A phenylalanine on one of the target's helices sits beside the open edge of a β-sheet, forming part of a hydrophobic groove. The target is an Invasion associated locus B family protein from Acinetobacter, possibly a single domain of it, and the design is a 67-residue minibinder. Every structure here, and every change in binding, comes from a computer model judging predicted interfaces, with nothing measured.

Target sequence: MSKGPISILHVNHQYIVNIGEKHLKDNPAFIHIDNKEILQEREGLFRNGSELIKQFKGGNYAFTRFQNNKKQLIENKISLDGFTDAFNDMEAQFSKLGADRNYSF

Starting binder: QDAEAIEIFKSQIKSNPKLRKFLKEQYKSGSLGKSPFLFFGVKFPLSFSPKLQKKVRKEIKKILKEQ

Structure prediction before any mutation:
């Protein structure tokens, strides 16, 4: 079954969090971490993802839900184990880009 | 695997007009080339190595030029 992928991009001093794929046009994707409130964005694009990232670091599971372009409901429980380590690695790479300036990733 | 994560990320971009529009804006401004990616929800959180980041960025540029 589909996994309900999550991707994070650090660009232009902000974090972009994208949830899911092949969304039904203009439909929201929903996410909540553990027992916290449900957040949503149209087609899963969170342009101000800092709050989600804070919750990912402090959480155990992310629960996602969206409707794909075949009108199927996709729901996932995604472990956040290892998230902080992966995030720190991404941030270390970002810092090198600013310090080095010899090559863009 | 890394290849699987890359293909899923490409599918996210191809299937999301708002994400494509945002990425085009960053590409035009020159910001996108400094943008590391983190991916999870396939198997485990995955921060792409510098080599894979370069490959991902190249694939993103191809997709954006097709639009």
């Amino acid at each position: 079954m589909s996994k309900g992928p999550i991707s994070i991009l650090h660009v232009n001093h902000q974090y972009i969090v994208n949830i899911g794929e092949k969304h039904l046009k203009d439909n929201p994707a929903f996410i909540h971490i553990d027992n916290k409130e449900i957040l949503q964005e149209r087609e899963g694009l969170f342009r101000n993802g800092s709050e989600l990232i804070k919750q990912f670091k402090g959480g155990n599971y992310a629960f996602t839900r969206f409707q794909n372009n075949k009108k199927q409901l996709i729901e996932n429980k995604i472990s956040l184990d290892g998230f902080t380590d992966a995030f720190n690695d991404m941030e270390a790479q970002f810092s090198k880009l600013g310090a080095d300036r010899n090559y863009s990733f | 695997q890394d290849a699987e994560a890359i293909e899923i990320f490409k599918s996210q971009i191809k299937s999301n007009p708002k994400l494509r529009k945002f990425l085009k804006e960053q590409y035009k401004s020159g910001s996108l080339g400094k943008s590391p990616f983190l991916f999870f929800g396939v198997k485990f959180p995955l921060s792409f190595s510098p080599k894979l980041q370069k490959k991902v960025r190249k694939e993103i540029k191809k997709i954006l030029k097709e639009q």

That phenylalanine is the target's Phe83. The binder's strand, residues 36 to 40, pairs with the sheet edge through backbone hydrogen bonds to target Ile6, Ile8 and His10, while its first two helices cover the adjoining sheet face. At each step a script edits the parent, the best binder so far, which is replaced only when a variant beats it.

What happens with Leu19Met, Ser31Gly and Phe40Val together? The binder's Leu19 grazes target Asn18 and Leu45, and its Ser31 grazes Val11 and Asn12. Its Phe40 sits among the target's Ile6, Ile8, Phe56, Ile78, Leu80 and Phe83. The variant scores below the parent, and the model cannot place it reliably. With no dependable contacts to read, no single edit can be blamed.

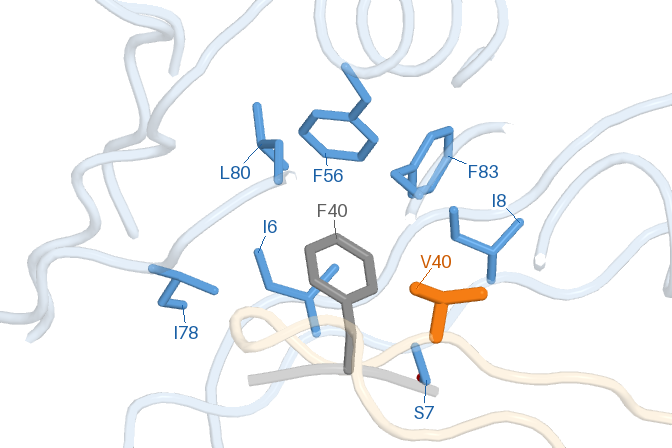
Phe40Val, laid onto the parent's pose near target Ile6, Phe56 and Phe83, with the old side chain gray, the new one orange and target residues blue. In every panel, a dashed line is a polar contact in that particular model; the description keeps to bonds found in a majority of the models.

How do Phe37Tyr and Phe39Asn fare? On the binder's strand, Phe37 rests against target Leu9, and Phe39 against target Pro5 and Ser7. The pair comes out behind in the prediction, again without a trustworthy pose. Both edits add polarity, which may suit this largely nonpolar patch poorly.

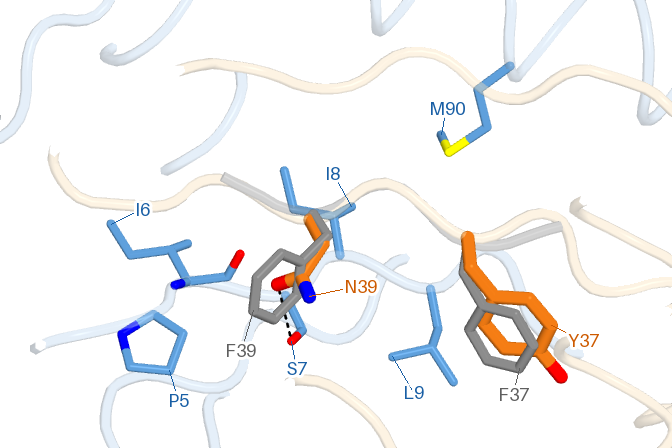
Phe37Tyr and Phe39Asn beside target Pro5, Ser7 and Leu9.

What about Pro36Phe with Phe37Val? The binder's Pro36 pairs with target His10 and touches Met90 and Phe94, while its Phe37 lies on target Leu9. This variant scores above the parent and takes its place. Phe36 keeps the backbone bond and reaches along the target helix to Gln93 and Leu97, and Val37 still meets Leu9. The ring probably buries more helix surface and valine suits a strand, though their contributions cannot be separated.

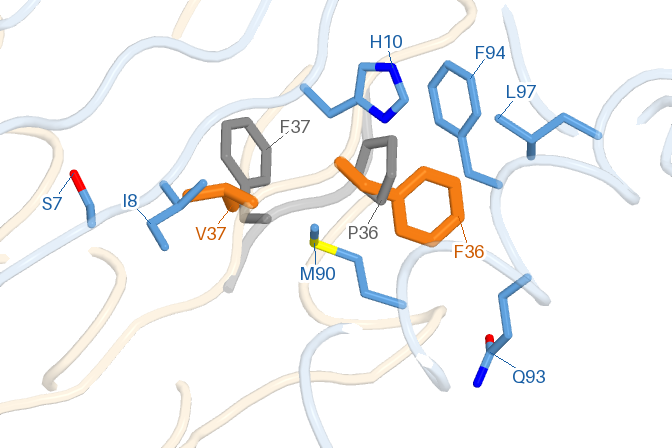
Pro36Phe and Phe37Val with target His10, Met90, Phe94 and Leu97.

Does Phe48Leu make a difference? The binder's Phe48 lies in a loop against target Met90 and Gln93. The prediction is essentially unchanged, so the parent stays. Leucine only brushes Gln93, but the binder's Ser47 picks up target Ala86 and Asp89, which may compensate.

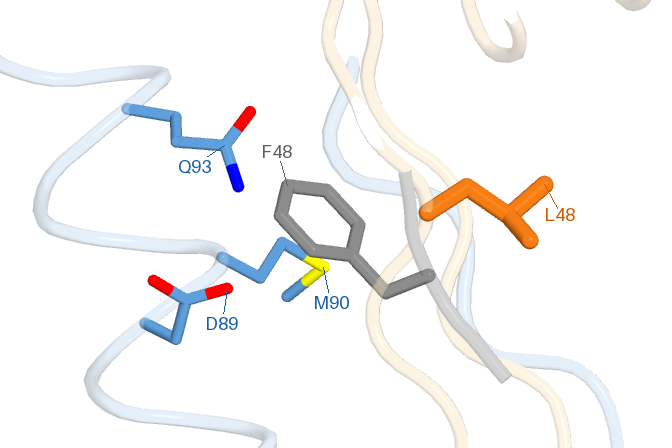
Phe48Leu near target Asp89, Met90 and Gln93.

What does Phe22Trp do? From the binder's second helix, Phe22 covers target Val11, Gln14 and Ile16. The edit comes out behind in the prediction. Tryptophan keeps Val11 and Ile16 but loses Gln14, and the binder's Gln26 gives up a hydrogen bond to target Asn12. The larger ring seems to fit this sheet face less neatly.

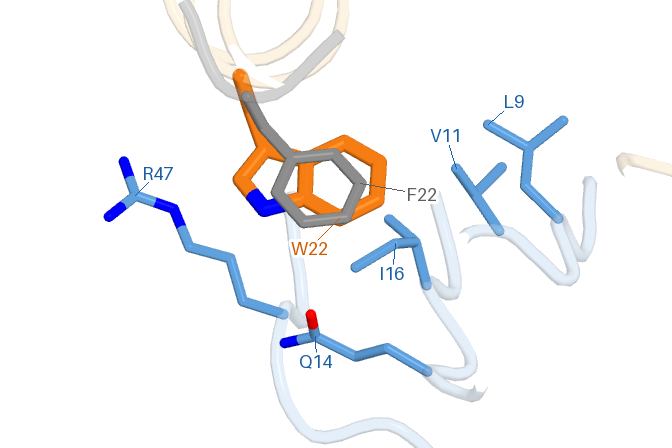
Phe22Trp over target Val11, Gln14 and Ile16.

How does the design respond to Gln26Lys, Val37Tyr and Phe40Val? The binder's Gln26 touches target Val11 and bonds to Asn12, its Val37 touches target Leu9, and its Phe40 fills the pocket by target Phe83. The result scores below the parent. Lys26 lacks the Asn12 bond, Tyr37 finds no new partner, and Val40 packs only on Ile6 and Ile8. The binder's unedited Phe36 also slips off target Gln93 and Leu97, so the cost may be spread along the strand.

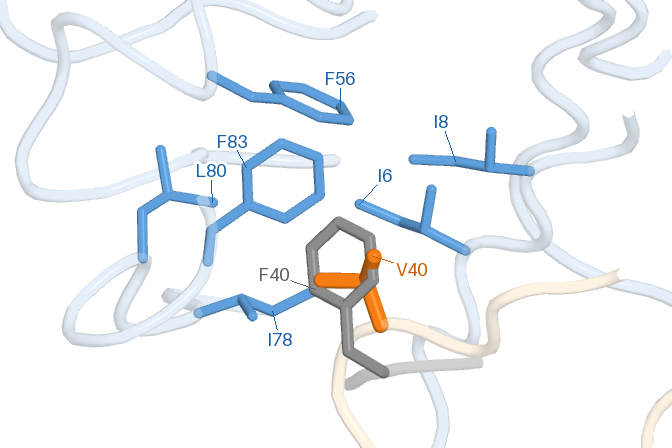
Phe40Val beside target Ile6, Ile8 and Phe83.

What follows from Lys18Glu and Lys34Asn? The binder's Lys18 sits near the like charge of target Arg42, and its Lys34 lies across target Phe94 and Leu97. Together the edits fall behind in the prediction. Glu18 forms salt bridges with target Arg42 and Arg47, but the short Asn34 hardly reaches the helix. Lost packing there plausibly outweighs exposed salt bridges, which must compete with water.

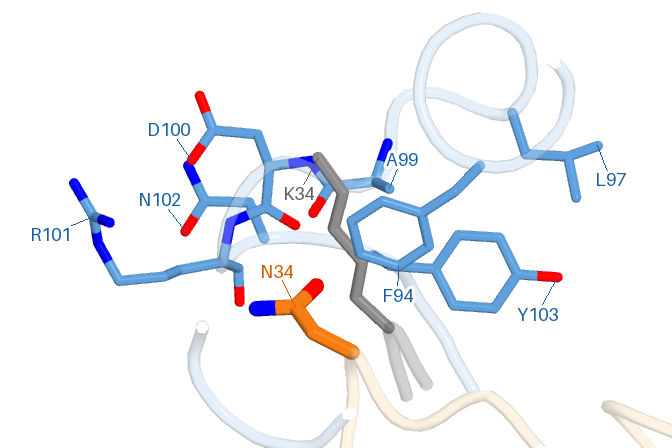
Lys34Asn near target Phe94, Leu97 and Tyr103.

And Ser35Leu on its own? The binder's Ser35, just before the strand, touches target Val11. The variant comes out ahead in the prediction and becomes the parent. Leucine has the same partner, but a nonpolar side chain presumably covers valine better than a small hydroxyl-bearing one. The binder's Phe9 also gains target Leu9, although its Phe48 loses some helix packing.

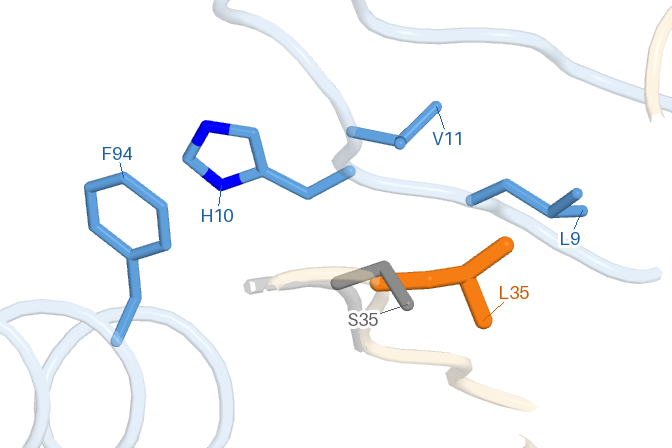
Ser35Leu beside target Leu9 and Val11.

Where do Ile8Leu and Pro45Asp lead? The binder's Ile8 meets target Pro5, and its Pro45 rests on target Gly82 and Phe83. This step scores below the parent. Leu8 keeps its partner, but Asp45 makes no lasting contact, and the binder's Ser47 and Phe48 lose hydrogen bonds to target Asp89 and Gln93. Replacing a rigid proline may unsettle the loop.

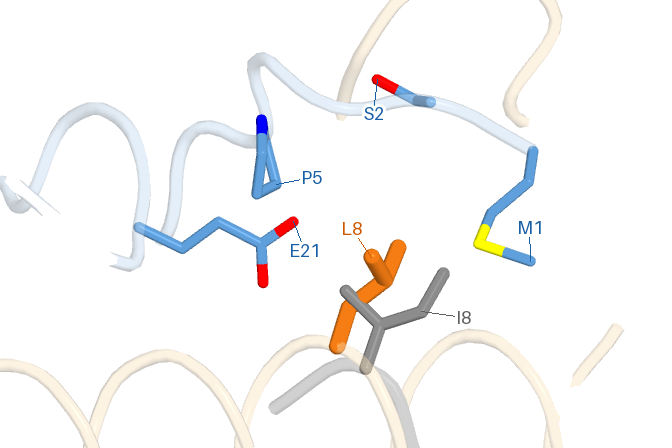
Ile8Leu near target Pro5 and Glu21.

How do Gln26Glu, Phe44Tyr and Pro45Phe turn out? The binder's Gln26 touches target Val11, its Phe44 skims target Ser79 and Asp81, and its Pro45 sits on target Gly82 and Phe83. The prediction puts them far behind. Glu26 stays on Val11, Tyr44 drifts away, and Phe45 adds target Leu80 and Ala86. These contacts do not explain so large a drop, though the loop has again lost its proline and position 26 has again gained a charge.

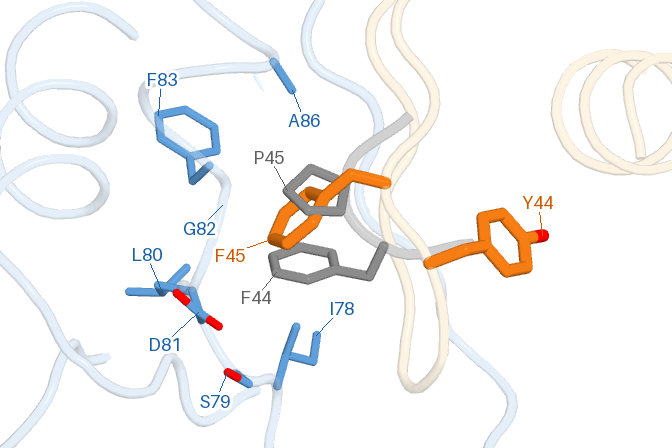
Pro45Phe and Phe44Tyr near target Leu80, Gly82, Phe83 and Ala86.

What is the effect of Ser31Tyr and Pro50Thr? The binder's Ser31 touches target Asn12, and its Pro50, in the third helix, touches target Gln93. The pair scores above the parent and is carried forward. Both keep their partners, while the binder's Lys34 gains target Gly98 and its Leu46 gains target Leu80. A small resettling of the loops may be responsible, but neither edit is tested alone.

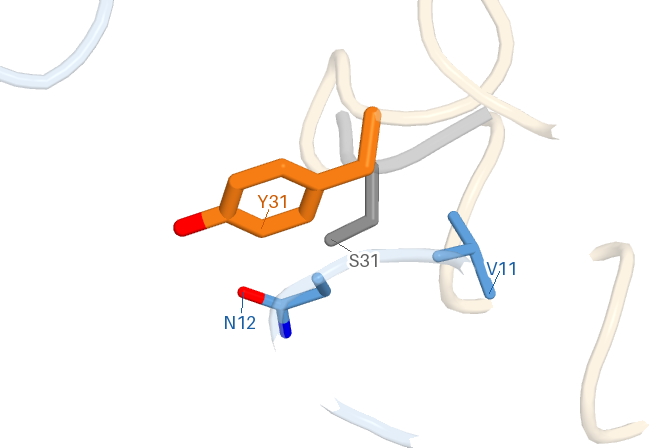
Ser31Tyr beside target Val11 and Asn12.

What comes of Tyr31Glu, Phe40Val and Phe48Leu? The binder's Tyr31 lies on target Asn12, its Phe40 in the pocket, and its Phe48 along target Ala86, Asp89, Met90 and Gln93. The variant scores level with the parent and is not kept. Glu31 still touches Asn12, Val40 retains its backbone bond and packing on Ile6 and Phe83, and Leu48 has only a backbone bond to Gln93. Evidently this parent can do without a full pocket.

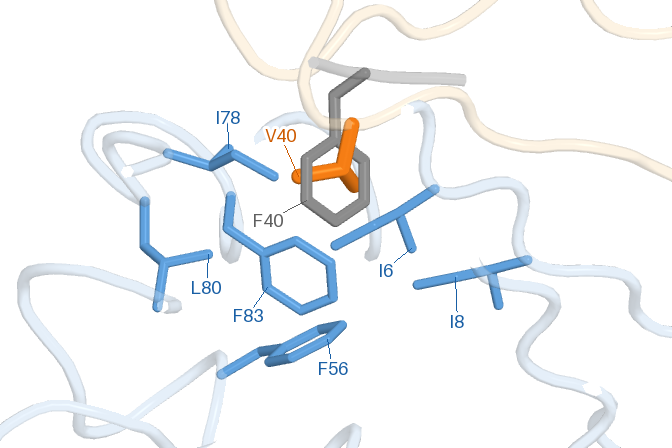
Phe40Val near target Ile6, Phe56 and Phe83.

What if the edits are Phe36Ser and Phe40Leu? The binder's Phe36 spans target Met90, Gln93, Phe94 and Leu97, and its Phe40 occupies the pocket at the strand's other end. The variant scores below the parent. Both backbone bonds survive, but Ser36 loses Gln93 and Leu97, and Leu40 packs only on Ile6, Phe56 and Phe83. Since an even smaller residue at 40 was just tolerated, the missing ring at 36 is the likelier cause.

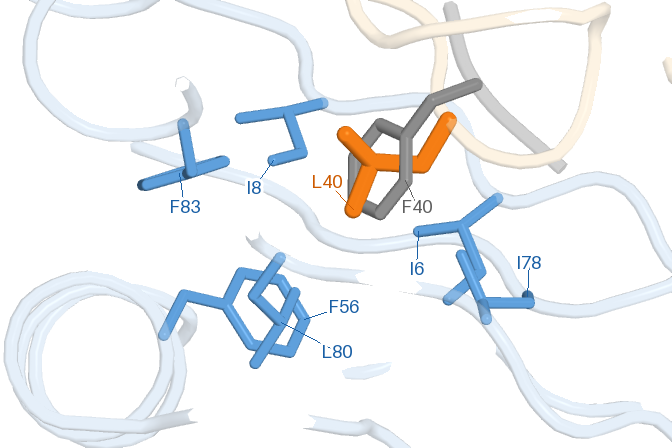
Phe40Leu among target Ile6, Phe56 and Phe83.

Does Lys34Arg change anything? The binder's Lys34 bonds to the backbone of target Phe94 and lies along Phe94, Leu97 and Gly98. The two designs roughly tie in the prediction, and the parent stands. Arginine makes the same contacts, suggesting that either long, basic side chain serves.

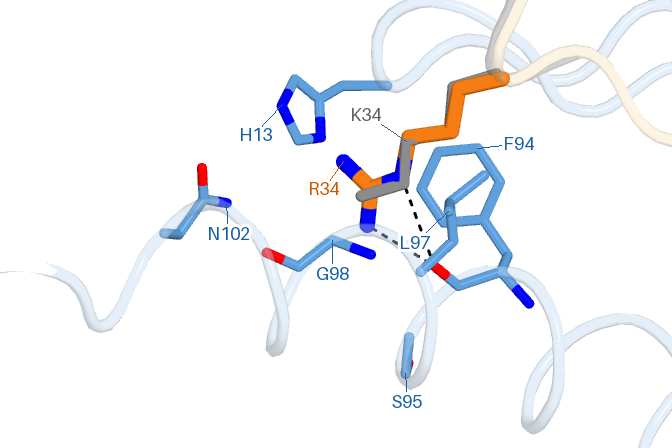
Lys34Arg along target Phe94, Leu97 and Gly98.

How do Phe9Tyr, Lys18Val and Tyr31Glu compare? The binder's Phe9 covers target Ser7 and Leu9, its Lys18 is near target Arg42, and its Tyr31 touches target Asn12. They score far below the parent. Tyr9 and Glu31 keep their partners and Val18 meets target Leu45 and Arg47, so these contacts leave the drop unexplained. A buried hydroxyl at 9 or a helix-disfavoring valine at 18 could contribute, as could the binder's Lys34 approaching the like charge of target Arg101.

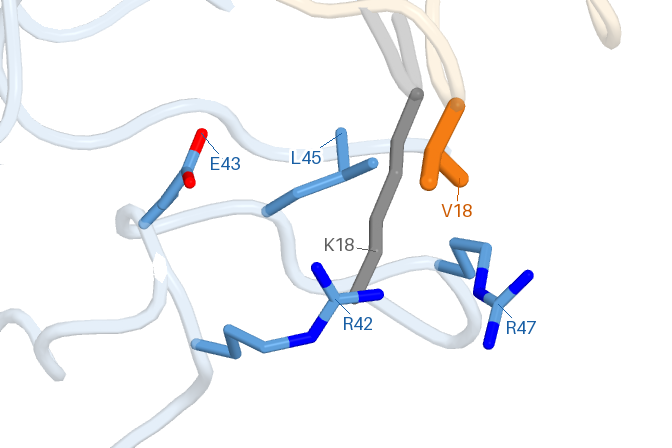
Lys18Val near target Arg42, Leu45 and Arg47.

What do Leu19Gln and Phe22Asn bring? The binder's Leu19 lightly touches target Leu9, Asn18 and Leu45, while its Phe22 covers target Val11, Gln14 and Ile16. The variant lands far behind in the prediction. Gln19 packs on Asn18 and Leu45, but Asn22 leaves Val11 and scarcely reaches the others. Making both residues polar probably strips the sheet's hydrophobic cover and may weaken the binder's own core.

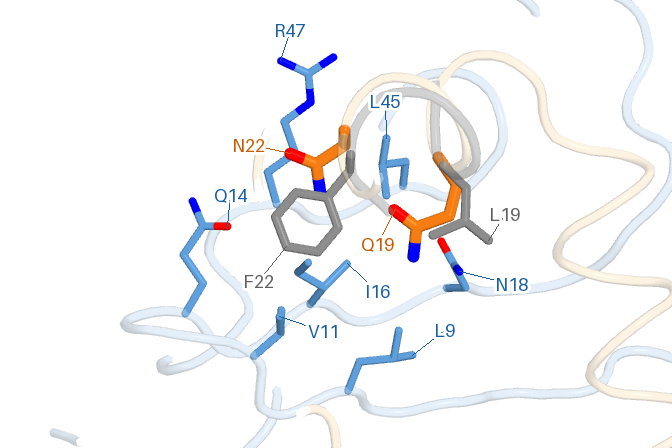
Phe22Asn and Leu19Gln over target Val11, Ile16, Asn18 and Leu45.

What results from Lys18Ala, Lys34Arg and Phe40Val? The binder's Lys18 faces target Arg42, its Lys34 holds the helix around target Phe94, and its Phe40 fills the pocket. This combination scores above the parent and is kept. Ala18 just grazes target Leu45 and Arg47, Arg34 repeats lysine's contacts, and Val40 keeps Ile6 and Phe83. Arginine alone changed little, and Val40 appeared in a tie. Alanine, which removes the charge repulsion and favors a helix, is therefore a plausible but unproven source of the gain.

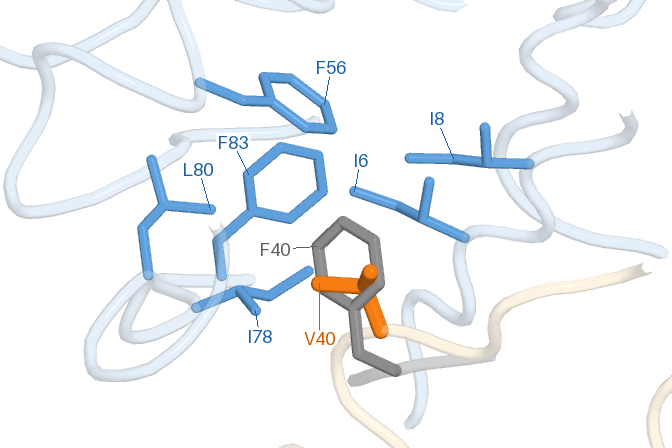
Phe40Val with target Ile6, Ile8 and Phe83.

Which design is best overall? It is this one, which scores far above the start and has a confidently predicted interface. It carries Lys18Ala, Ser31Tyr, Lys34Arg, Ser35Leu, Pro36Phe, Phe37Val, Phe40Val and Pro50Thr.

Final binder: QDAEAIEIFKSQIKSNPALRKFLKEQYKSGYLGRLFVLFVGVKFPLSFSTKLQKKVRKEIKKILKEQ

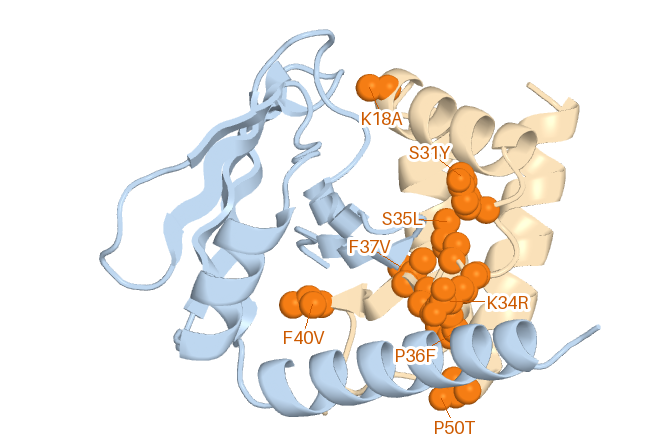
The final complex, with the target pale blue, the binder pale orange and side chains that differ from the start as orange spheres.

So what does this target want from a binder? The predictions favor a strand whose residues 36, 38 and 40 pair with target His10, Ile8 and Ile6. Toward the target helix, they favor phenylalanine at 36, a long basic residue at 34, and the Leu38 that is retained throughout beside target Phe83. Toward the sheet face, they favor nonpolar cover from binder Phe9, Phe22, Leu35 and Val37. The binder's Ser11, Gln12 and Ser15 supply hydrogen bonds at the rim, and a small neutral residue appears to suit 18. Valine can suffice at 40 in the later designs, and leucine is tolerated at 48.

The clearest edit to avoid is tryptophan at 22. Combined edits also argue against short polar residues at 22, 34, 36 and 39, tyrosine at 37, a charge at 26, and replacing the binder's Pro45. Extra contacts or salt bridges alone do not guarantee better predicted binding.